Client: How does a small protein grip a site that mixes greasy side chains, backbone polar groups and scattered charges? The target is an aspartate racemase from the Patescibacteria group, possibly just one domain, and I have an 87-residue minibinder.

Target: MLKRRAIQLHSFDILCLVIACNTAHILIEELQSVSKIPFISMINEVAKQVNRDRINKVGLMATPSTIKYALYQKALKIKGVNTIIPKRKEQALLEKIIRNVLRGKIAEQDRQKLVSVSDSLKQRGAQAIILGCTELPLIFPEKYVLPVYNSVEILAMALLQKYYKQNTI

Starting binder: DDDDDLFKNVPFLGVKRNKKDGSIFLAPIPFDDDDKIYIYEYPLSDDDVYKVRLSIEKSDDGEPLLSLEIYNKNGKIIVKFLFPFVQ

Folding the sequences together gives this model.
Amino acid sequence: MLKRRAIQLHSFDILCLVIACNTAHILIEELQSVSKIPFISMINEVAKQVNRDRINKVGLMATPSTIKYALYQKALKIKGVNTIIPKRKEQALLEKIIRNVLRGKIAEQDRQKLVSVSDSLKQRGAQAIILGCTELPLIFPEKYVLPVYNSVEILAMALLQKYYKQNTI
Amino acid sequence: DDDDDLFKNVPFLGVKRNKKDGSIFLAPIPFDDDDKIYIYEYPLSDDDVYKVRLSIEKSDDGEPLLSLEIYNKNGKIIVKFLFPFVQ
């Protein structure tokens, strides 16, 4: 079944494939093994950028599934970058905020709670914050004291660099 | 089996080149009958990236889409991506 989908993709004259869902990256190695079309991993692009910026420890804000499968942690570890995650109560708070954003509810109280989780990660030694799901950038403040890595934005910029700005060398 | 169920609900986006003008665009990969076309063609000519904005939009079916817009210094949108709103 996965092989059949990969064969169908080969007929579409496609340069590369991307997945906008963080959790679905669990499958990316298996998908790549049956696809002649290269996948560009959003998670790997974040890890590359963190490494280029010479950051050694990051705070990861993501869904429980993304954390459980160590999607960012593994990619970052390969680059020599350590990952810290929110404490159990802080993770539960993130999950509530993510659900509210998914429902279209952007509340200042939730923004402040989200900032408190990121501040806790900073106090525990995080040099940067990864927004590892698509809901968090919609509520996280535009300015923060640490660098903030938005996974979807980084994916988009990597695609532009690869396929549009080849002449800017 | 579990891969098929997860794969069935995951929106793949293919990056394609327009053969007429060389521009690059995103296209959903048709995996079911209700595929929504999230195709935006933005030739990146000489404009510098200035600002990035994220927002929520609705598809024609009312499903939430994550909109990522990239602006130049003149306030003009030079790239727009629409993603299915997934975690």

Consultant: It has to cover nonpolar surface while finding partners for the polar groups it buries. All structures and binding effects here come from computational prediction, not laboratory tests. Each mutant is compared with the incumbent, the best design so far.

Client: Is D4L worse at binding than the starting design?

Consultant: No, they're predicted to be comparable. In the binder's first helix, aspartate touches target M1, while leucine lies against target K3 and L27. One contact seems to substitute for another, and D4 stays.

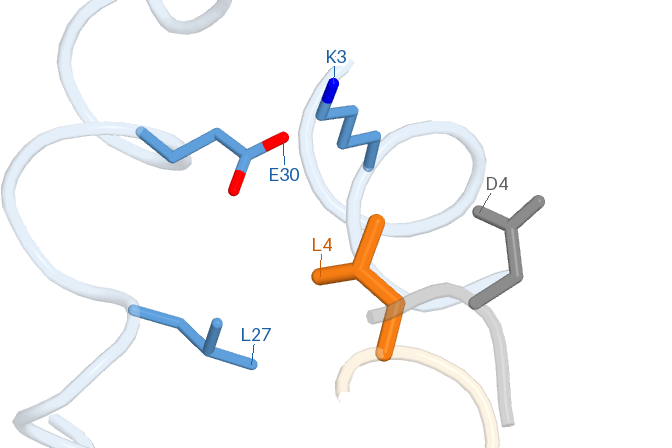
D4L near target K3, L27 and E30, with the old binder overlaid on the new pose (old side chain gray, new orange, target blue). Each close-up shows one of several predicted models, with close polar atoms joined by dashes; the text goes by what most predictions agree on, which may be fewer bonds.

Client: Should L13I+R53K go into the affinity-maturation round?

Consultant: Yes; the pair boosts predicted binding and becomes the incumbent. In the binder's first strand, isoleucine keeps leucine's packing and backbone hydrogen bond with target V18. Neither residue at 53, in the third strand, makes steady contact. Isoleucine's branching may favor the strand shape, but neither replacement can be credited alone.

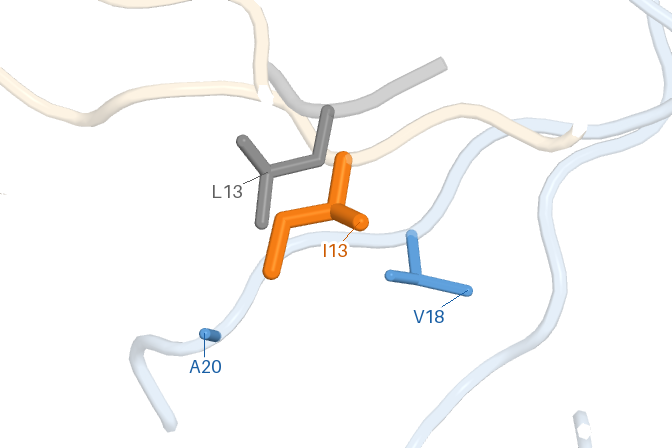
L13I beside target V18 and A20.

Client: Evaluate the effect of F12L+V15L on affinity.

Consultant: No discernible effect is predicted, so neither is kept. Binder F12 nestles among target residues including L2, L9, L17, I19 and F39, whereas leucine retains only F39. Further along the strand, leucine at 15 adds target L159 and K162. Loss and gain may cancel.

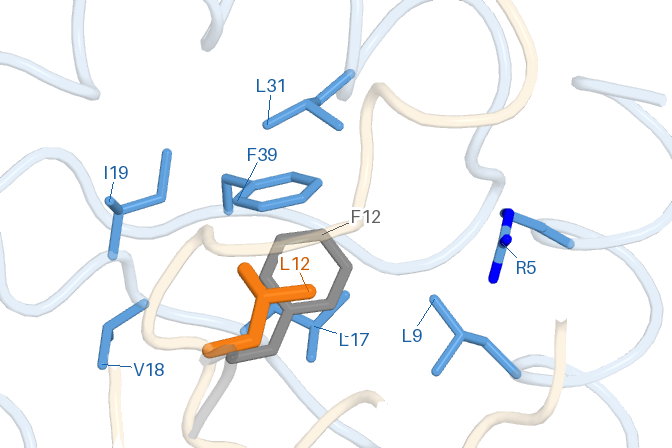
F12L among target L9, L17, I19 and F39.

Client: Is I39E worse at binding than the incumbent?

Consultant: Yes, far worse in the prediction, with no reliable bound arrangement emerging. This binder loop isoleucine rests against target F12. A carboxylate is probably costly to strip of water beside that nonpolar ring.

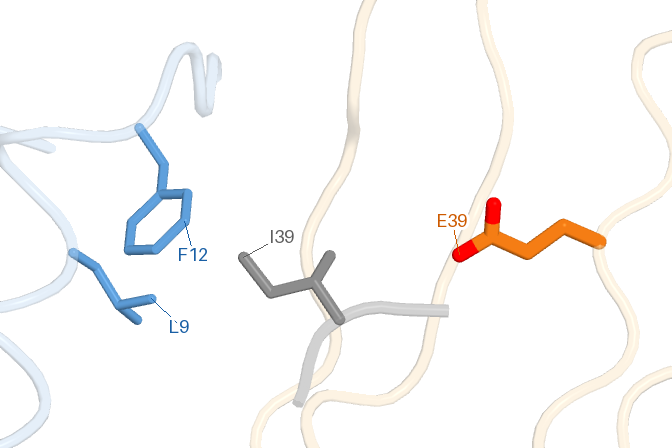
I39E overlaid on the earlier design's pose, near target L9 and F12.

Client: Should V15I go forward?

Consultant: Yes; it improves modelled binding and joins the incumbent. Isoleucine preserves the backbone bonds to target L15 and C16 and extends the packing from target C16 and Y163 to L15 and L159. The extra carbon probably fills nonpolar space, consistent with leucine also reaching L159.

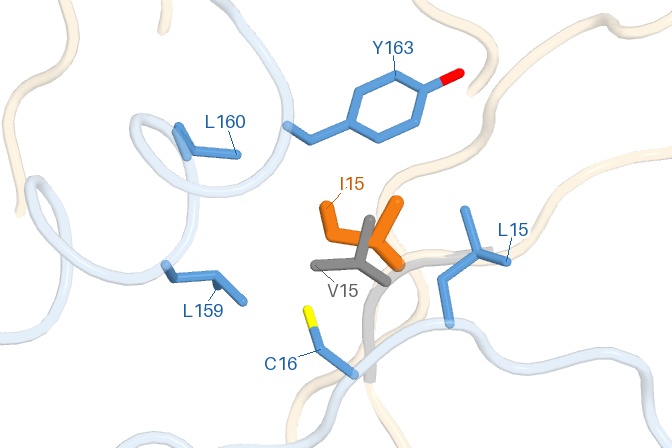
V15I among target L15, C16, L159 and Y163.

Client: What does R17E do to affinity?

Consultant: Nothing discernible is predicted, and R17 stays. Both side chains on this first-strand position touch target L15, and the backbone bond to target D13 survives. That bond needs no particular side chain, which may explain the tolerance for charge reversal.

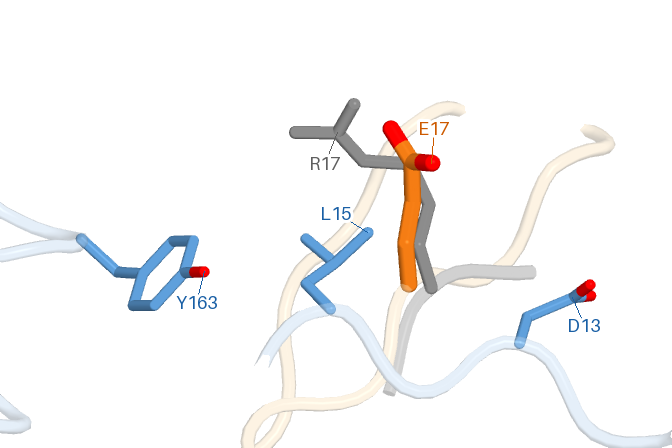
R17E near target D13, L15 and Y163.

Client: Does V10Y bind worse than the incumbent?

Consultant: Yes, far worse by prediction. This loop valine fits against target C21 and A24, but tyrosine keeps only C21, and binder I13, I37 and I39 lose contacts too. The ring seems too bulky for the spot.

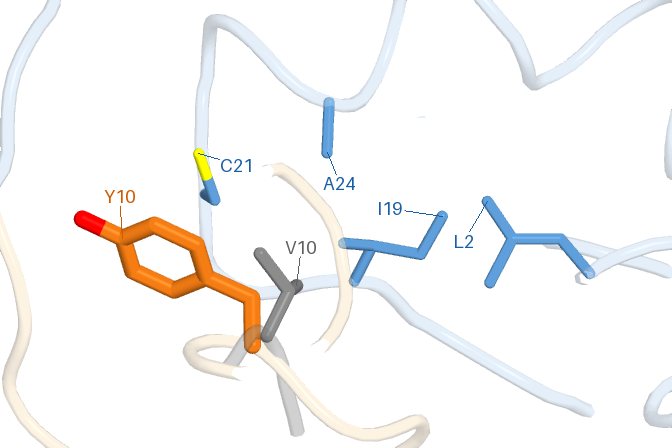
V10Y near target L2, I19, C21 and A24.

Client: Should K8R go into maturation?

Consultant: Yes; predicted binding improves, so it is carried forward. The loop lysine has no steady partner, whereas arginine lies against target M1, and binder D4 gains hydrogen bonds to the backbone of target M1 and L2. Arginine's broad, flat tip may help settle the target's N-terminus.

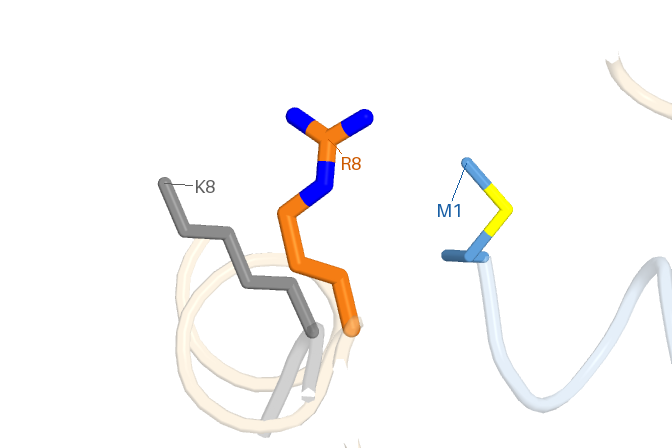
K8R beside target M1.

Client: Evaluate K19R.

Consultant: Computed affinity is essentially unchanged, so K19 stays. Either positive side chain in this loop touches target D13, and arginine finds nothing new.

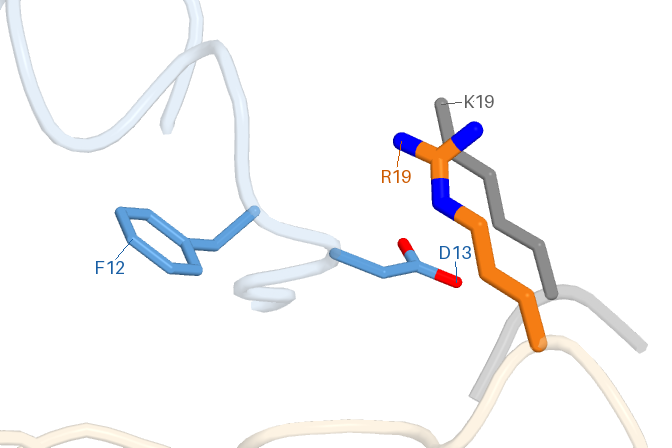
K19R near target F12 and D13.

Client: Is I39W a poorer binder than the incumbent?

Consultant: Yes, it is predicted to be much poorer. Tryptophan keeps isoleucine's contacts with target L9 and F12 and adds I14, but binder I15 loses target L159 and binder I24 loses its bond to target Y163. Bulk may shift the binder. Together with glutamate, this suggests that both size and polarity matter here.

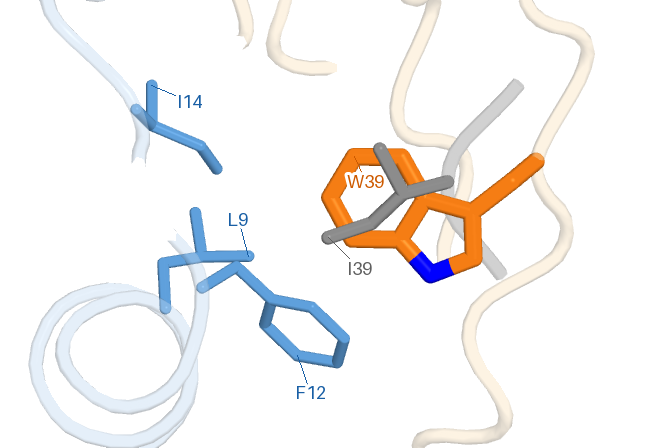
I39W against target L9, F12 and I14.

Client: Should F25S+L54Q go forward?

Consultant: No; the pair badly undermines predicted binding. Second-strand F25 grazes target Y163, and serine makes no steady contact. Third-strand L54 only brushes target V152, while glutamine touches target P137 and hydrogen-bonds to N150. Those contacts don't explain the drop. Removing two hydrophobic side chains might disturb the binder's fold, and either could be responsible.

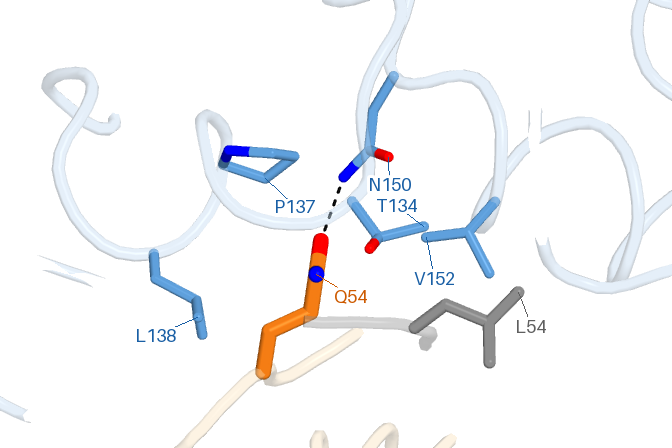
L54Q near target P137, N150 and V152, with the old binder overlaid on the new pose.

Client: How does L66N+I70F affect affinity?

Consultant: Predicted affinity increases, making this the incumbent. Neither original fourth-strand residue has a steady target contact. Asparagine now hydrogen-bonds to target E135, and phenylalanine lies on target A156 and L160. Binder K53 also gains a salt bridge to target E142. Each replacement suits its surroundings, one polar and one greasy, but their contributions can't be separated.

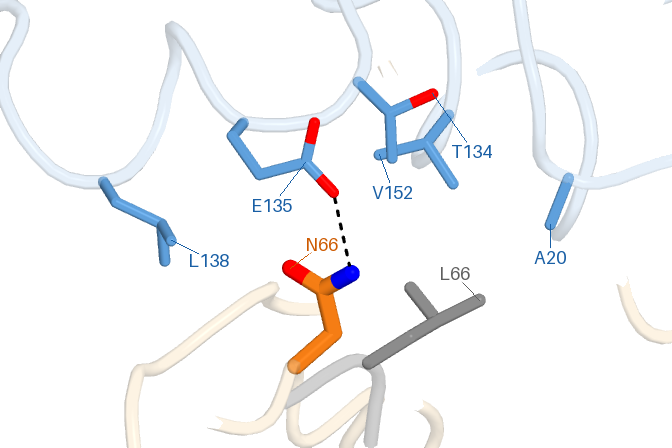
L66N near target T134, E135 and L138.

Client: Is P64I worse at binding?

Consultant: Yes, far worse in the model. The fourth-strand proline sits against target G104, which isoleucine scarcely reaches, and binder V10, F12 and I13 lose contacts elsewhere. Proline's rigid ring may hold a backbone shape that the wider interface needs.

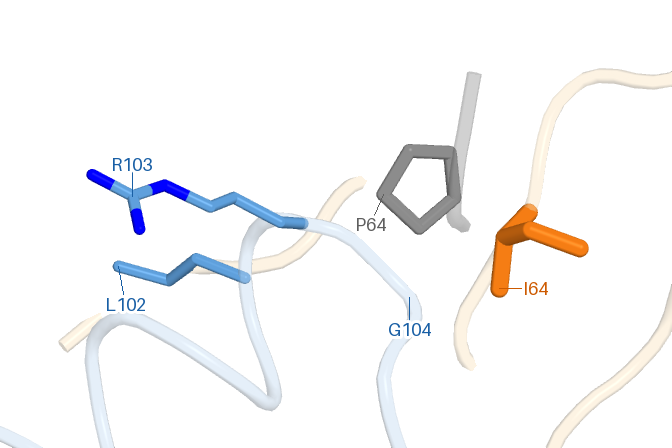
P64I near target L102, R103 and G104.

Client: Should Q87P go into maturation?

Consultant: No; it sharply weakens predicted binding. The binder's terminal glutamine touches target T63 and L102 and makes backbone hydrogen bonds with target T134 and E135. Proline holds none of these. Its missing amide hydrogen and restricted backbone probably prevent the tail from docking.

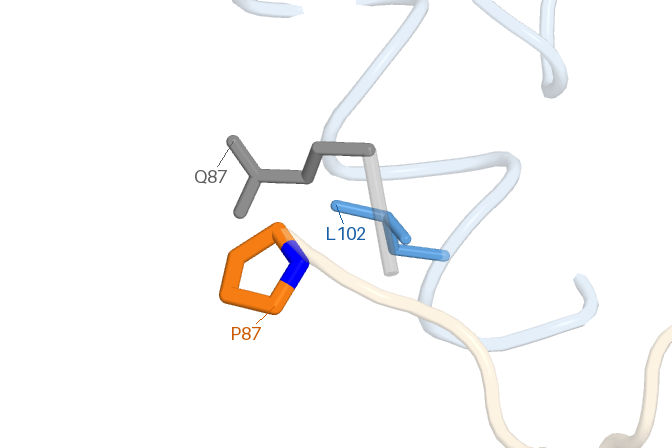
Q87P near target L102, with the old binder overlaid on the new pose.

Client: Evaluate L26Q.

Consultant: Predicted affinity falls steeply. This second-strand leucine rests on target L159, whereas glutamine has no steady partner, and binder I24 loses its hold on target Y163. A polar amide seems ill suited to this hydrophobic patch.

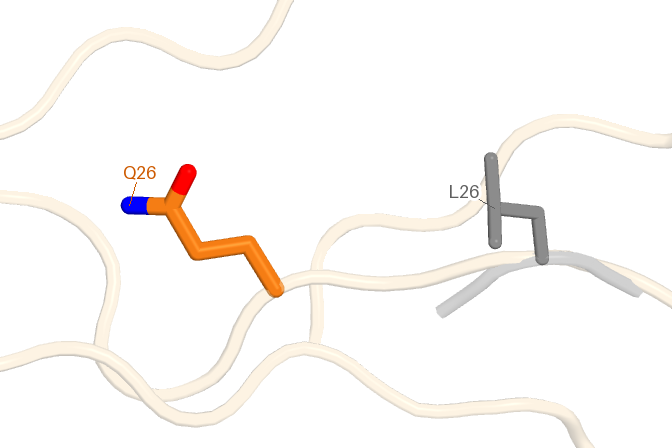
L26Q with the old binder overlaid on the new pose and no target residue close enough to draw.

Client: Does I56Y+Q87P bind worse than the incumbent?

Consultant: Yes, far worse, the model says. In the third strand, tyrosine keeps isoleucine's contact with target L138 and adds I106. Proline again forfeits the tail's hydrogen bonds, merely skimming target C21, T23 and T63. Its effect alone suggests it could account for the drop.

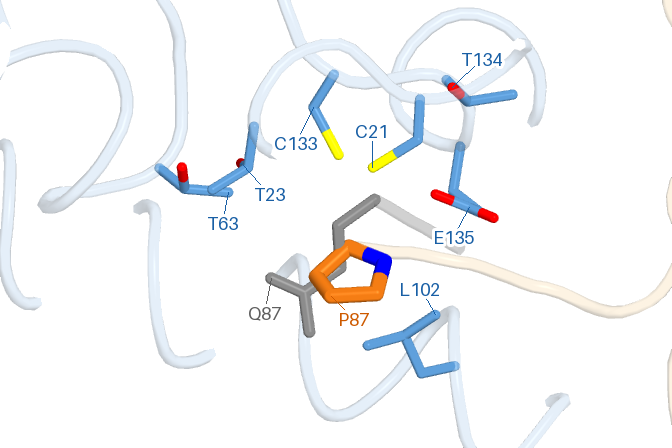
Q87P in the double mutant, near target C21, T23, T63, T134 and E135.

Client: Should I56Y alone go forward?

Consultant: It's optional; predicted binding seems unaffected, and I56 stays. Tyrosine again touches target I106 as well as L138, without evident benefit. That points to proline as the double mutant's problem.

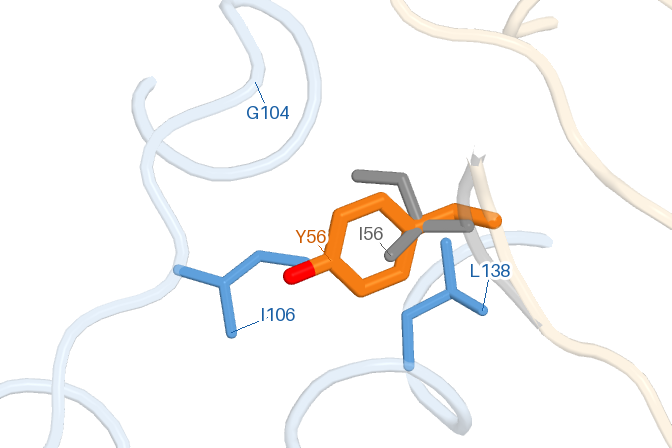
I56Y near target G104, I106 and L138.

Client: Which design is best overall?

Consultant: The one carrying K8R+L13I+V15I+R53K+L66N+I70F. It is predicted to bind far better than the start, with a confidently modelled interface.

Final binder: DDDDDLFRNVPFIGIKRNKKDGSIFLAPIPFDDDDKIYIYEYPLSDDDVYKVKLSIEKSDDGEPLNSLEFYNKNGKIIVKFLFPFVQ

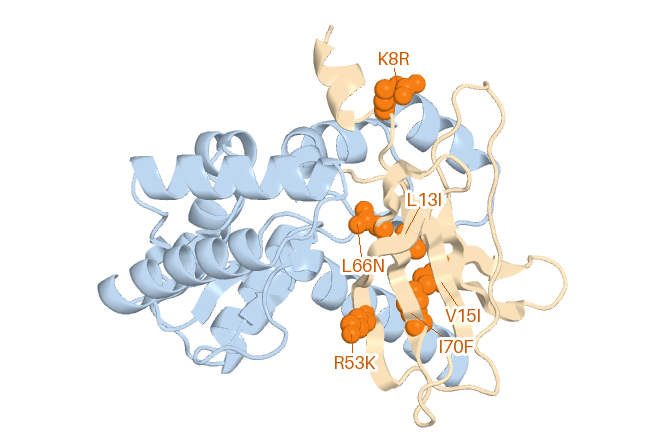
The final complex, with the target pale blue, the binder pale orange and side chains that differ from the start as orange spheres.

Client: What does this target want from a binder?

Consultant: The predictions favor a strand, binder 13 to 17, paired by backbone hydrogen bonds with the target's stretch from D13 to V18, with isoleucine at 15 reaching target L159 and Y163. Around it they favor fitted hydrophobic side chains: small V10 at target C21 and A24, I39 at target L9 and F12, and L26 at target L159. Binder F12 packs extensively, though its necessity isn't established.

They also favor arginine at 8, proline at 64, and a tail whose Q87 backbone bonds to target T134 and E135. Asparagine at 66 with phenylalanine at 70 is supported as a pair, as is isoleucine at 13 with lysine at 53. Binder positions 4, 17, 19 and 56 tolerate the replacements tried. Avoid large rings at 10 and 39, polar or charged groups at 26 and 39, making 25 and 54 polar together, and proline at 87.